The target is a DUF7698 domain-containing protein.

Target sequence: MCTTKEEERKMKKIELLENIKEKEDFEENKISYRFYWAYRESRRIGRDILNFDDVGFEENHQEIIENLERFEIQEFTISDQSTGLMKGLKSFKRKGYFPIDLIEIDTGRTNWNFKENKEEKEYTPALLFKRN

Starting minibinder sequence: HRREELEERLEELLELLRELMEFVREQIREIDDDDDDDGEDEEESDELLELLIAIWLDVSFAYDFIRALMNGNGGRFRRIFRRFFRR

Co-folded model of the target and the binder:
Amino acid sequence: MCTTKEEERKMKKIELLENIKEKEDFEENKISYRFYWAYRESRRIGRDILNFDDVGFEENHQEIIENLERFEIQEFTISDQSTGLMKGLKSFKRKGYFPIDLIEIDTGRTNWNFKENKEEKEYTPALLFKRN
Amino acid sequence: HRREELEERLEELLELLRELMEFVREQIREIDDDDDDDGEDEEESDELLELLIAIWLDVSFAYDFIRALMNGNGGRFRRIFRRFFRR
């Protein structure tokens, strides 16, 4: 089938995320809150990639994974530097999402650099996952 | 000045931490280097990956902590601390 139809399908999925406004929308559309938060913040900040700063516990991992599959996300980062990341690795790897790199992502905050007397963007390390 | 000497030492430490983070990145990429998808050594590769990520978490915490100290940013320090000890 032509790529135009696939692009239209992807756009409809993006429109679904854009129209989430209330708590009831999460339940009705079966959207993980953590997935939505990652989407919202990454879009607000202008990131090129979806980033999760909180992956929660095992049941939360499964909800995120279901959304990753549903929305056909092939790459994403996790900047959740807690022990939750370590417990999440098995969940993501079992579903074909492998950590392949460590990169820095824009947190959307700025910090004052007293040595150089200027504002600079804040970055944080994140683990890059890719679907096999 | 004493302050300037401390800042120089902290910059040196930051450079070392960044080099270590790069080393960890390289080791993670080597694990992804396809020899393990189908291999019998999957358990050993998983253990190595977990170790590398644990090292990364510790190094990135130290890096962020020192950056926050140098920038005098209490809010960032609290965010770093919360992320490291979340659960």

All structures and effects on binding described here are computed predictions, not measurements.

## Trial 1: W56L

W56L is predicted to benefit binding relative to the starting design, which is the first template. On binder helix 2, W56 lies against target L102 and P125. Leucine keeps the L102 contact and gives up P125, while binder I53 now reaches target P99. A smaller, nonaromatic side chain may let the helix settle better against this hydrophobic surface. W56L is carried into the template.

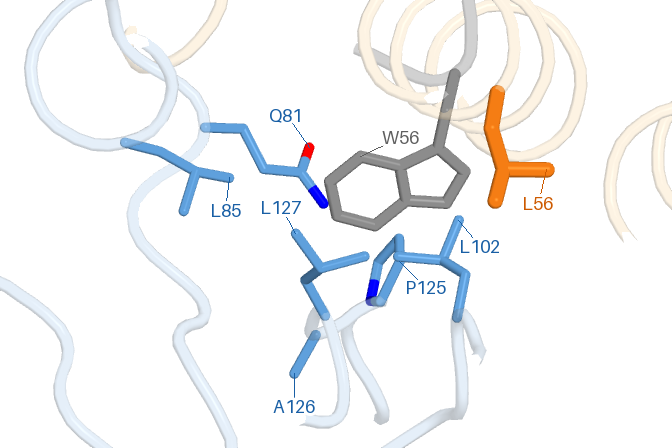
W56L, with the old side chain in gray, the new one in orange and target residues, including L102, P125 and L127, in blue. In every panel, a dashed line is a polar contact in that particular model; the text goes by what most predictions agree on, which may be fewer bonds.

## Trial 2: F61Y

With F61Y, predicted binding deteriorates versus the template. Binder F61, on helix 2, has no lasting contact with the target, whereas tyrosine rests against target Q81 and hydrogen bonds to it. The added contacts do not explain the loss, though the hydrogen bond may fail to repay the cost of taking water away from both polar groups. The template keeps F61.

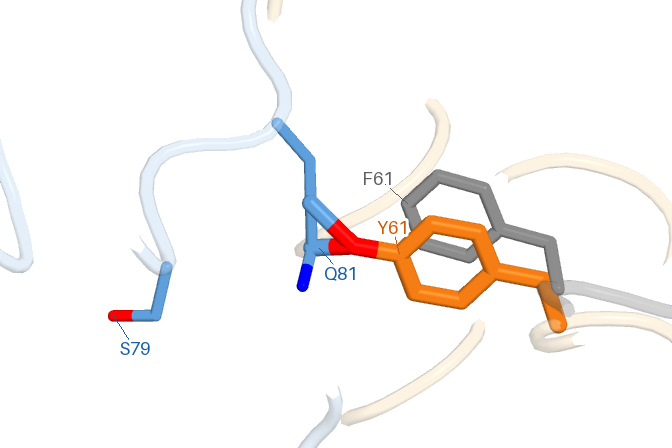
F61Y beside target S79 and Q81.

## Trial 3: D35H and L57N

For binding to the target, D35H with L57N is computed to be strongly detrimental. In the template, D35 on helix 1 forms a salt bridge with target K93, and L57 on helix 2 sits against target Q81 and L102. The variant cannot be placed reliably on the target. Removing the negative charge or making a hydrophobic contact polar could each be responsible, and this trial does not separate them. Both changes are dropped.

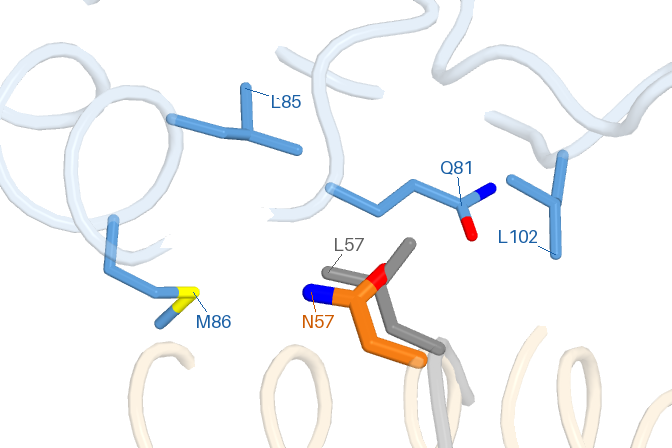
L57N, with the variant laid onto the template's pose, near target Q81, L85, M86 and L102.

## Trial 4: R87E

After R87E, the binder is expected to hold the target more loosely than the template does. Position 87 is the binder's last residue, in a loop, and both side chains only graze target S82 and T83. These contacts do not show why reversing the charge hurts. R87 stays.

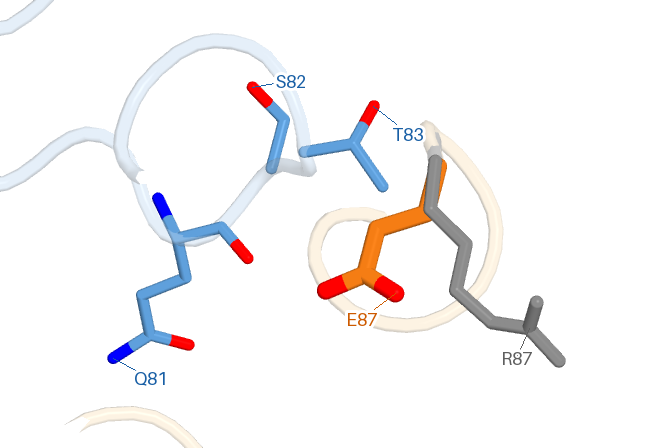
R87E near target Q81, S82 and T83.

## Trial 5: L57H

Incorporating L57H is predicted to reduce affinity sharply. Binder L57 contacts target Q81 and L102, and with histidine in its place no dependable binding arrangement emerges. A flat, polar ring probably makes a poor substitute for leucine's branched hydrocarbon. A change at 57 alone can therefore disrupt the modelled complex, which makes L57N a plausible cause in trial 3. The template is unchanged.

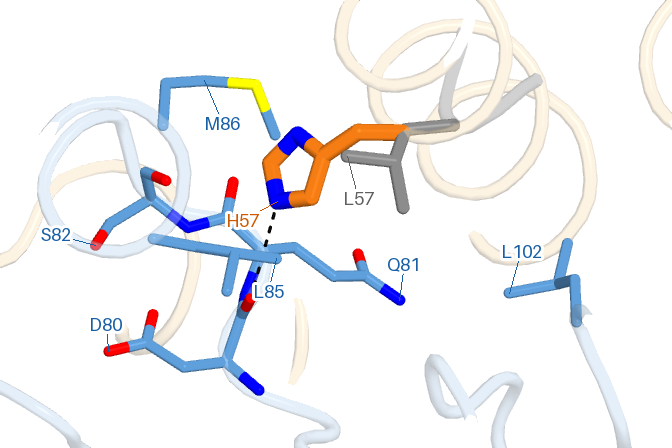
L57H among target Q81, L85, M86 and L102.

## Trial 6: D35W and L57Y

Relative to the template, D35W with L57Y is predicted to be detrimental to binding. Tryptophan at binder position 35 loses the salt bridge to target K93 and finds no stable partner. Binder Y57 keeps the contacts with target Q81 and L102, extends to L85 and L127, and hydrogen bonds to the target backbone at I78 and L127. Binder R76 also comes against target N111.

The lost salt bridge may outweigh these gains, or the bulky tyrosine may be costly to accommodate. The two effects cannot be told apart, and neither change is kept.

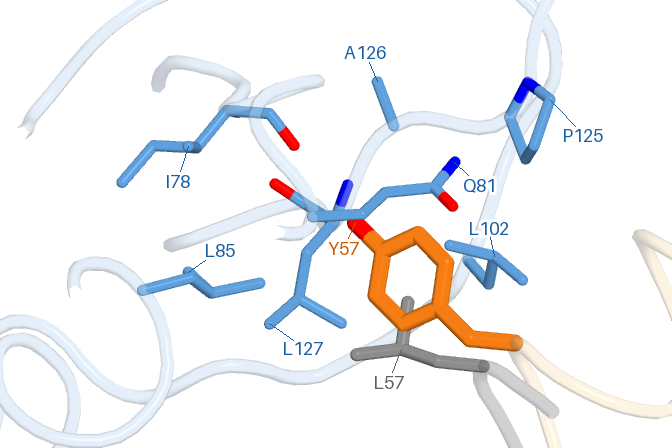
L57Y with target I78, Q81, L85, L102 and L127.

## Trial 7: R25Y

With R25Y, modelled binding deteriorates greatly versus the template. R25 ties binder helix 1 to a target strand through a salt bridge with D101 and a hydrogen bond to the backbone of L102. The tyrosine variant has no well-defined position on the target. Tyrosine lacks arginine's charge and flexible reach, so the result suggests that these polar contacts are an important anchor. R25 is retained.

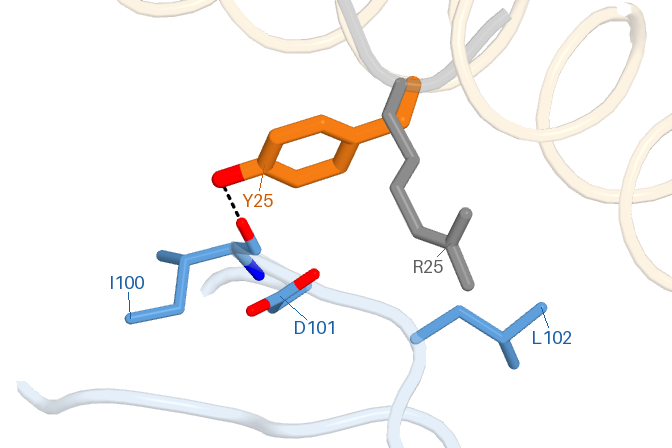
R25Y next to target I100, D101 and L102.

## Trial 8: I53V

For binding to the target, I53V is computed to be beneficial. On binder helix 2, I53 touches target L89, P99 and L127. Valine, one carbon smaller, keeps L89 and L127 and trades P99 for M86. Binder helix 1 also gains contacts: I28 and I31 meet target F98, and binder R29 hydrogen bonds to the backbone of target I100.

Trimming the side chain while keeping it hydrophobic may let both helices seat more closely. I53V joins W56L in the template.

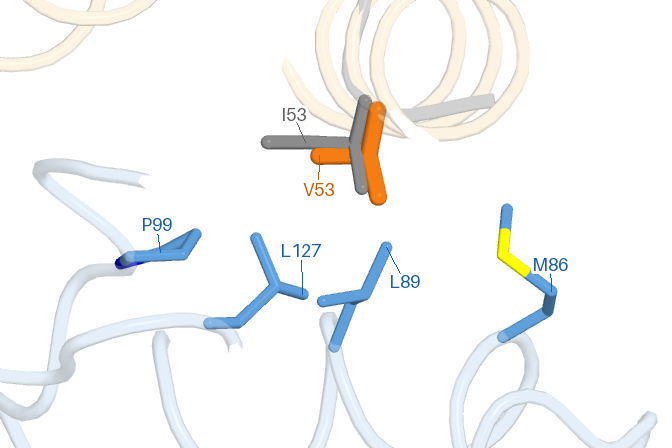
I53V among target M86, L89, P99 and L127.

## Trial 9: D32P and A54K

After D32P and A54K, the binder is predicted to grip the target less tightly than the template does. D32, on binder helix 1, lies against target F98 and hydrogen bonds to target N132, and proline does neither. Binder D33 picks up the hydrogen bond, but binder I28 and L49 lose target F98, and binder D35 loses its salt bridge to target K93. On helix 2, position 54 only brushes target M86 as either alanine or lysine.

Proline's tendency to distort helices makes it the likelier cause, although it is not tested alone. Both changes are discarded.

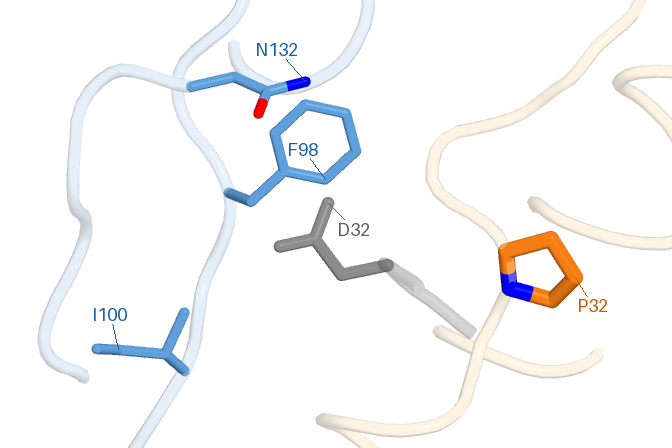
D32P beside target F98, I100 and N132.

## Trial 10: L57I

Incorporating L57I is expected to reduce affinity. Both isomers touch target Q81 from binder helix 2, and the losses appear elsewhere. Binder R29 lets go of target D101 and the I100 backbone, and binder R67 loses a salt bridge with target E104. Isoleucine branches closer to the backbone, which may shift the binder enough to break distant contacts. The template keeps L57.

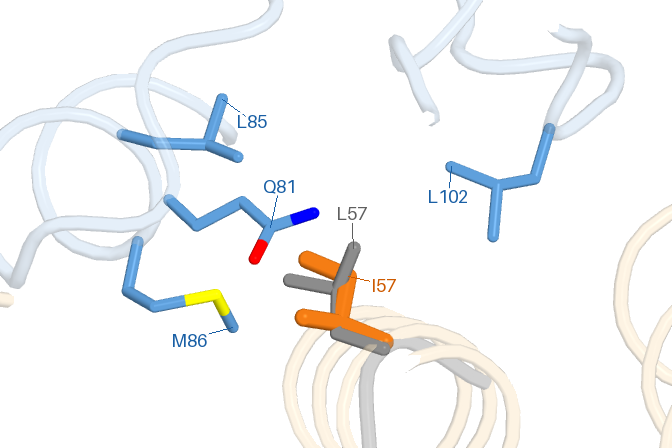
L57I near target Q81, L85, M86 and L102.

## Trial 11: M21L

M21L is predicted to be detrimental to binding compared with the template. Neither side chain at this position on binder helix 1 makes a consistent target contact. Even so, binder R67 loses its salt bridge with target E104, and binder R87 comes away from target Q81. Altered packing within the binder is possible, but no direct contact explains the result. M21 stays.

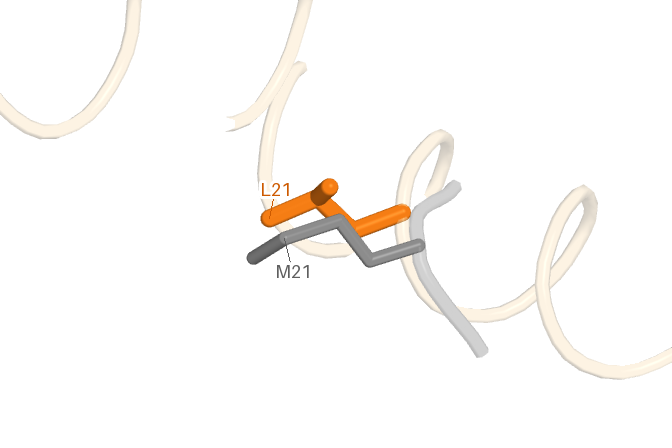
M21L, with no target residue close enough to be drawn.

## Trial 12: N73D and R79E

With N73D and R79E, predicted binding improves greatly over the template. On binder helix 3, R79 forms a salt bridge with target E122 and a hydrogen bond with target N111, but it also presses against the positively charged target R109. Glutamate instead lies along the target strand at E122, Y123 and T124, hydrogen bonding to T124. In the preceding binder loop, N73 only skims target N111 and W112, while D73 sits near the like-charged target E120.

The surroundings rearrange too. The backbone of binder G75 hydrogen bonds to target N111, and binder R76 replaces R67 as the salt bridge partner of target E104. Binder R82 now approaches target R109, so charge repulsion is not simply eliminated. A better fit of helix 3 along the strand may explain the gain, but neither change can be credited alone. Both enter the template.

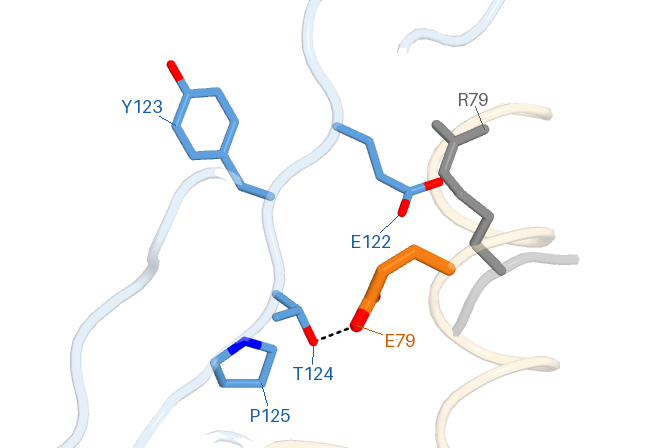
R79E, with the old binder laid onto the new pose, alongside target E122, Y123, T124 and P125.

## Trial 13: L57I on the updated template

For binding to the target, L57I is now computed to be strongly detrimental. Binder L57 touches target Q81 and L102 in this template, and isoleucine keeps only Q81. Binder R29 again loses its salt bridge with target D101, and binder R87 loses a hydrogen bond to target Q81. Separating the like charges of binder D73 and target E120 does not compensate. As in trial 10, shape seems to matter as well as hydrophobicity, and L57 is retained.

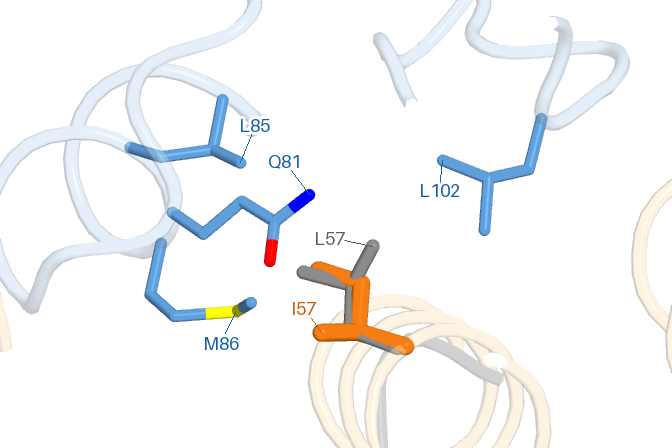
L57I with target Q81, L85, M86 and L102.

## Trial 14: R83N

After R83N, the binder's modelled hold on the target is looser than the template's. R83, on binder helix 3, rests against target Q81 and P125, whereas the shorter asparagine hydrogen bonds to target T124. Binder E79 loses target Y123 and comes close to the negative charge of target E122. Binder G75 and R82 lose target N111 and R109 respectively, although binder R86 gains target S82. Arginine's long side chain may help keep helix 3 aligned, and it stays in the template.

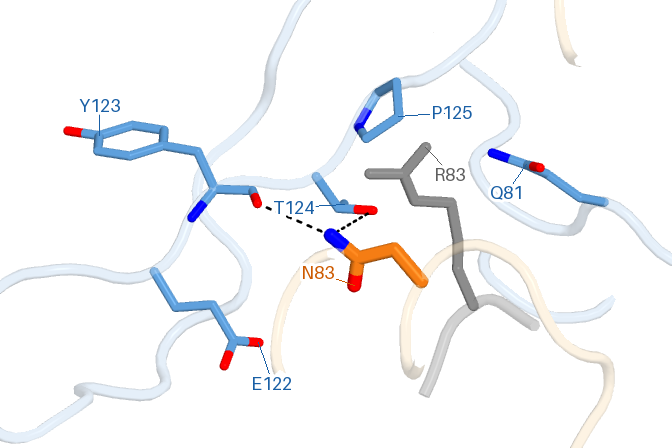
R83N near target Q81, E122, Y123, T124 and P125.

## Trial 15: F61S

Incorporating F61S is predicted to lower affinity. Neither residue at binder position 61 engages the target consistently, yet the hydrogen bond from the backbone of binder G75 to target N111 disappears. Since tyrosine also fares worse here, a purely nonpolar ring may support the binder's own fold, though the interface contacts cannot confirm this. The change is dropped.

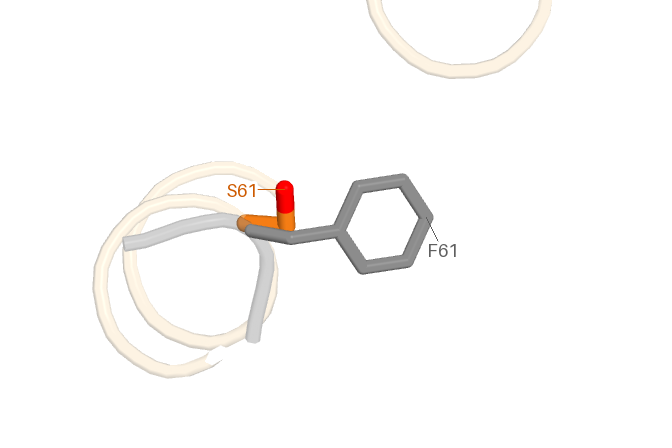
F61S, with no target residue near enough to be shown.

## Trial 16: L56F

Relative to the template, L56F is expected to be highly detrimental to binding. L56, on binder helix 2, sits against target L102, and the phenylalanine variant yields no trustworthy placement on the target. Together with trial 1, this suggests that a branched aliphatic side chain fits better than a rigid aromatic ring. Size alone is not the explanation, since the larger tryptophan is accommodated in the starting design. L56 remains.

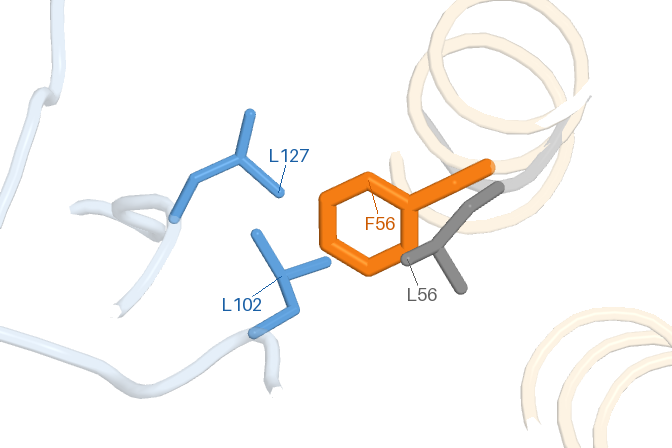
L56F, with the variant laid onto the template's pose, beside target L102 and L127.

## Trial 17: D64Q

With D64Q, computed binding falls well below that of the template. D64, on binder helix 2, lies near the like-charged target E104. Glutamine removes that pairing and touches target P125, but helix 3 loses contacts: binder G75 no longer bonds to target N111, and binder E79 loses both its packing and its hydrogen bond with target T124. The aspartate may help position helix 3 despite the apparent repulsion. D64 is kept.

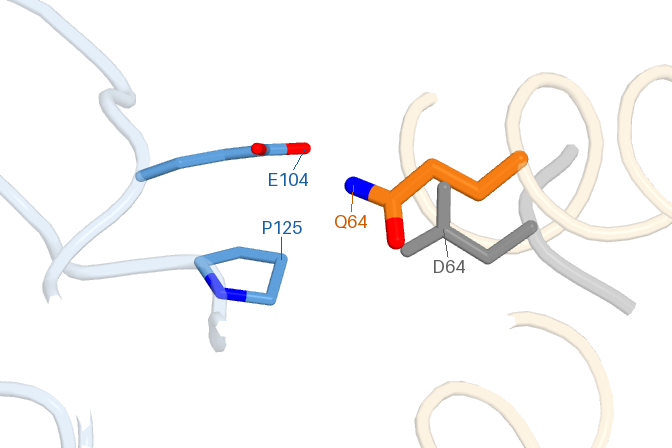
D64Q near target E104 and P125.

## Final design

The best design comes from trial 12 and carries I53V, W56L, N73D and R79E. It is predicted to bind far better than the starting design, and its interface is modelled with confidence.

Final sequence: HRREELEERLEELLELLRELMEFVREQIREIDDDDDDDGEDEEESDELLELLVAILLDVSFAYDFIRALMNGDGGRFREIFRRFFRR

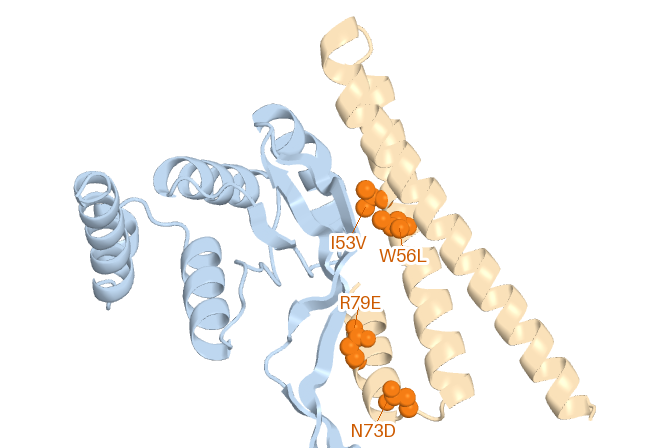
The whole final complex, with the target in pale blue, the binder in pale orange and the side chains that differ from the start as orange spheres.

## What the predictions favor

On binder helix 2, the predictions favor aliphatic side chains of specific shape: valine at 53 against target M86, L89 and L127, and leucines at 56 and 57 against target L102. Aromatic rings at 56 fare worse, as does every design with a polar, aromatic or beta-branched residue at 57.

On binder helix 1, they favor arginine at 25, which joins R29 in pairing with target D101. Binder I28, I31 and D32 cover target F98, while acidic E42 and D46 on helix 2 meet the target's basic K93 and R94 patch, though none of these is tested alone. Around binder helix 3, the favored combination is D73 with E79, which lies along target E122 to T124, plus a long arginine at 83.

The predictions argue against proline within helix 1, and against assuming that an extra hydrogen bond or one less like-charge pair will help. They also favor keeping binder M21, F61, D64 and R87, where every replacement tried weakens predicted binding even though the original contacts look absent, marginal or unfavorable.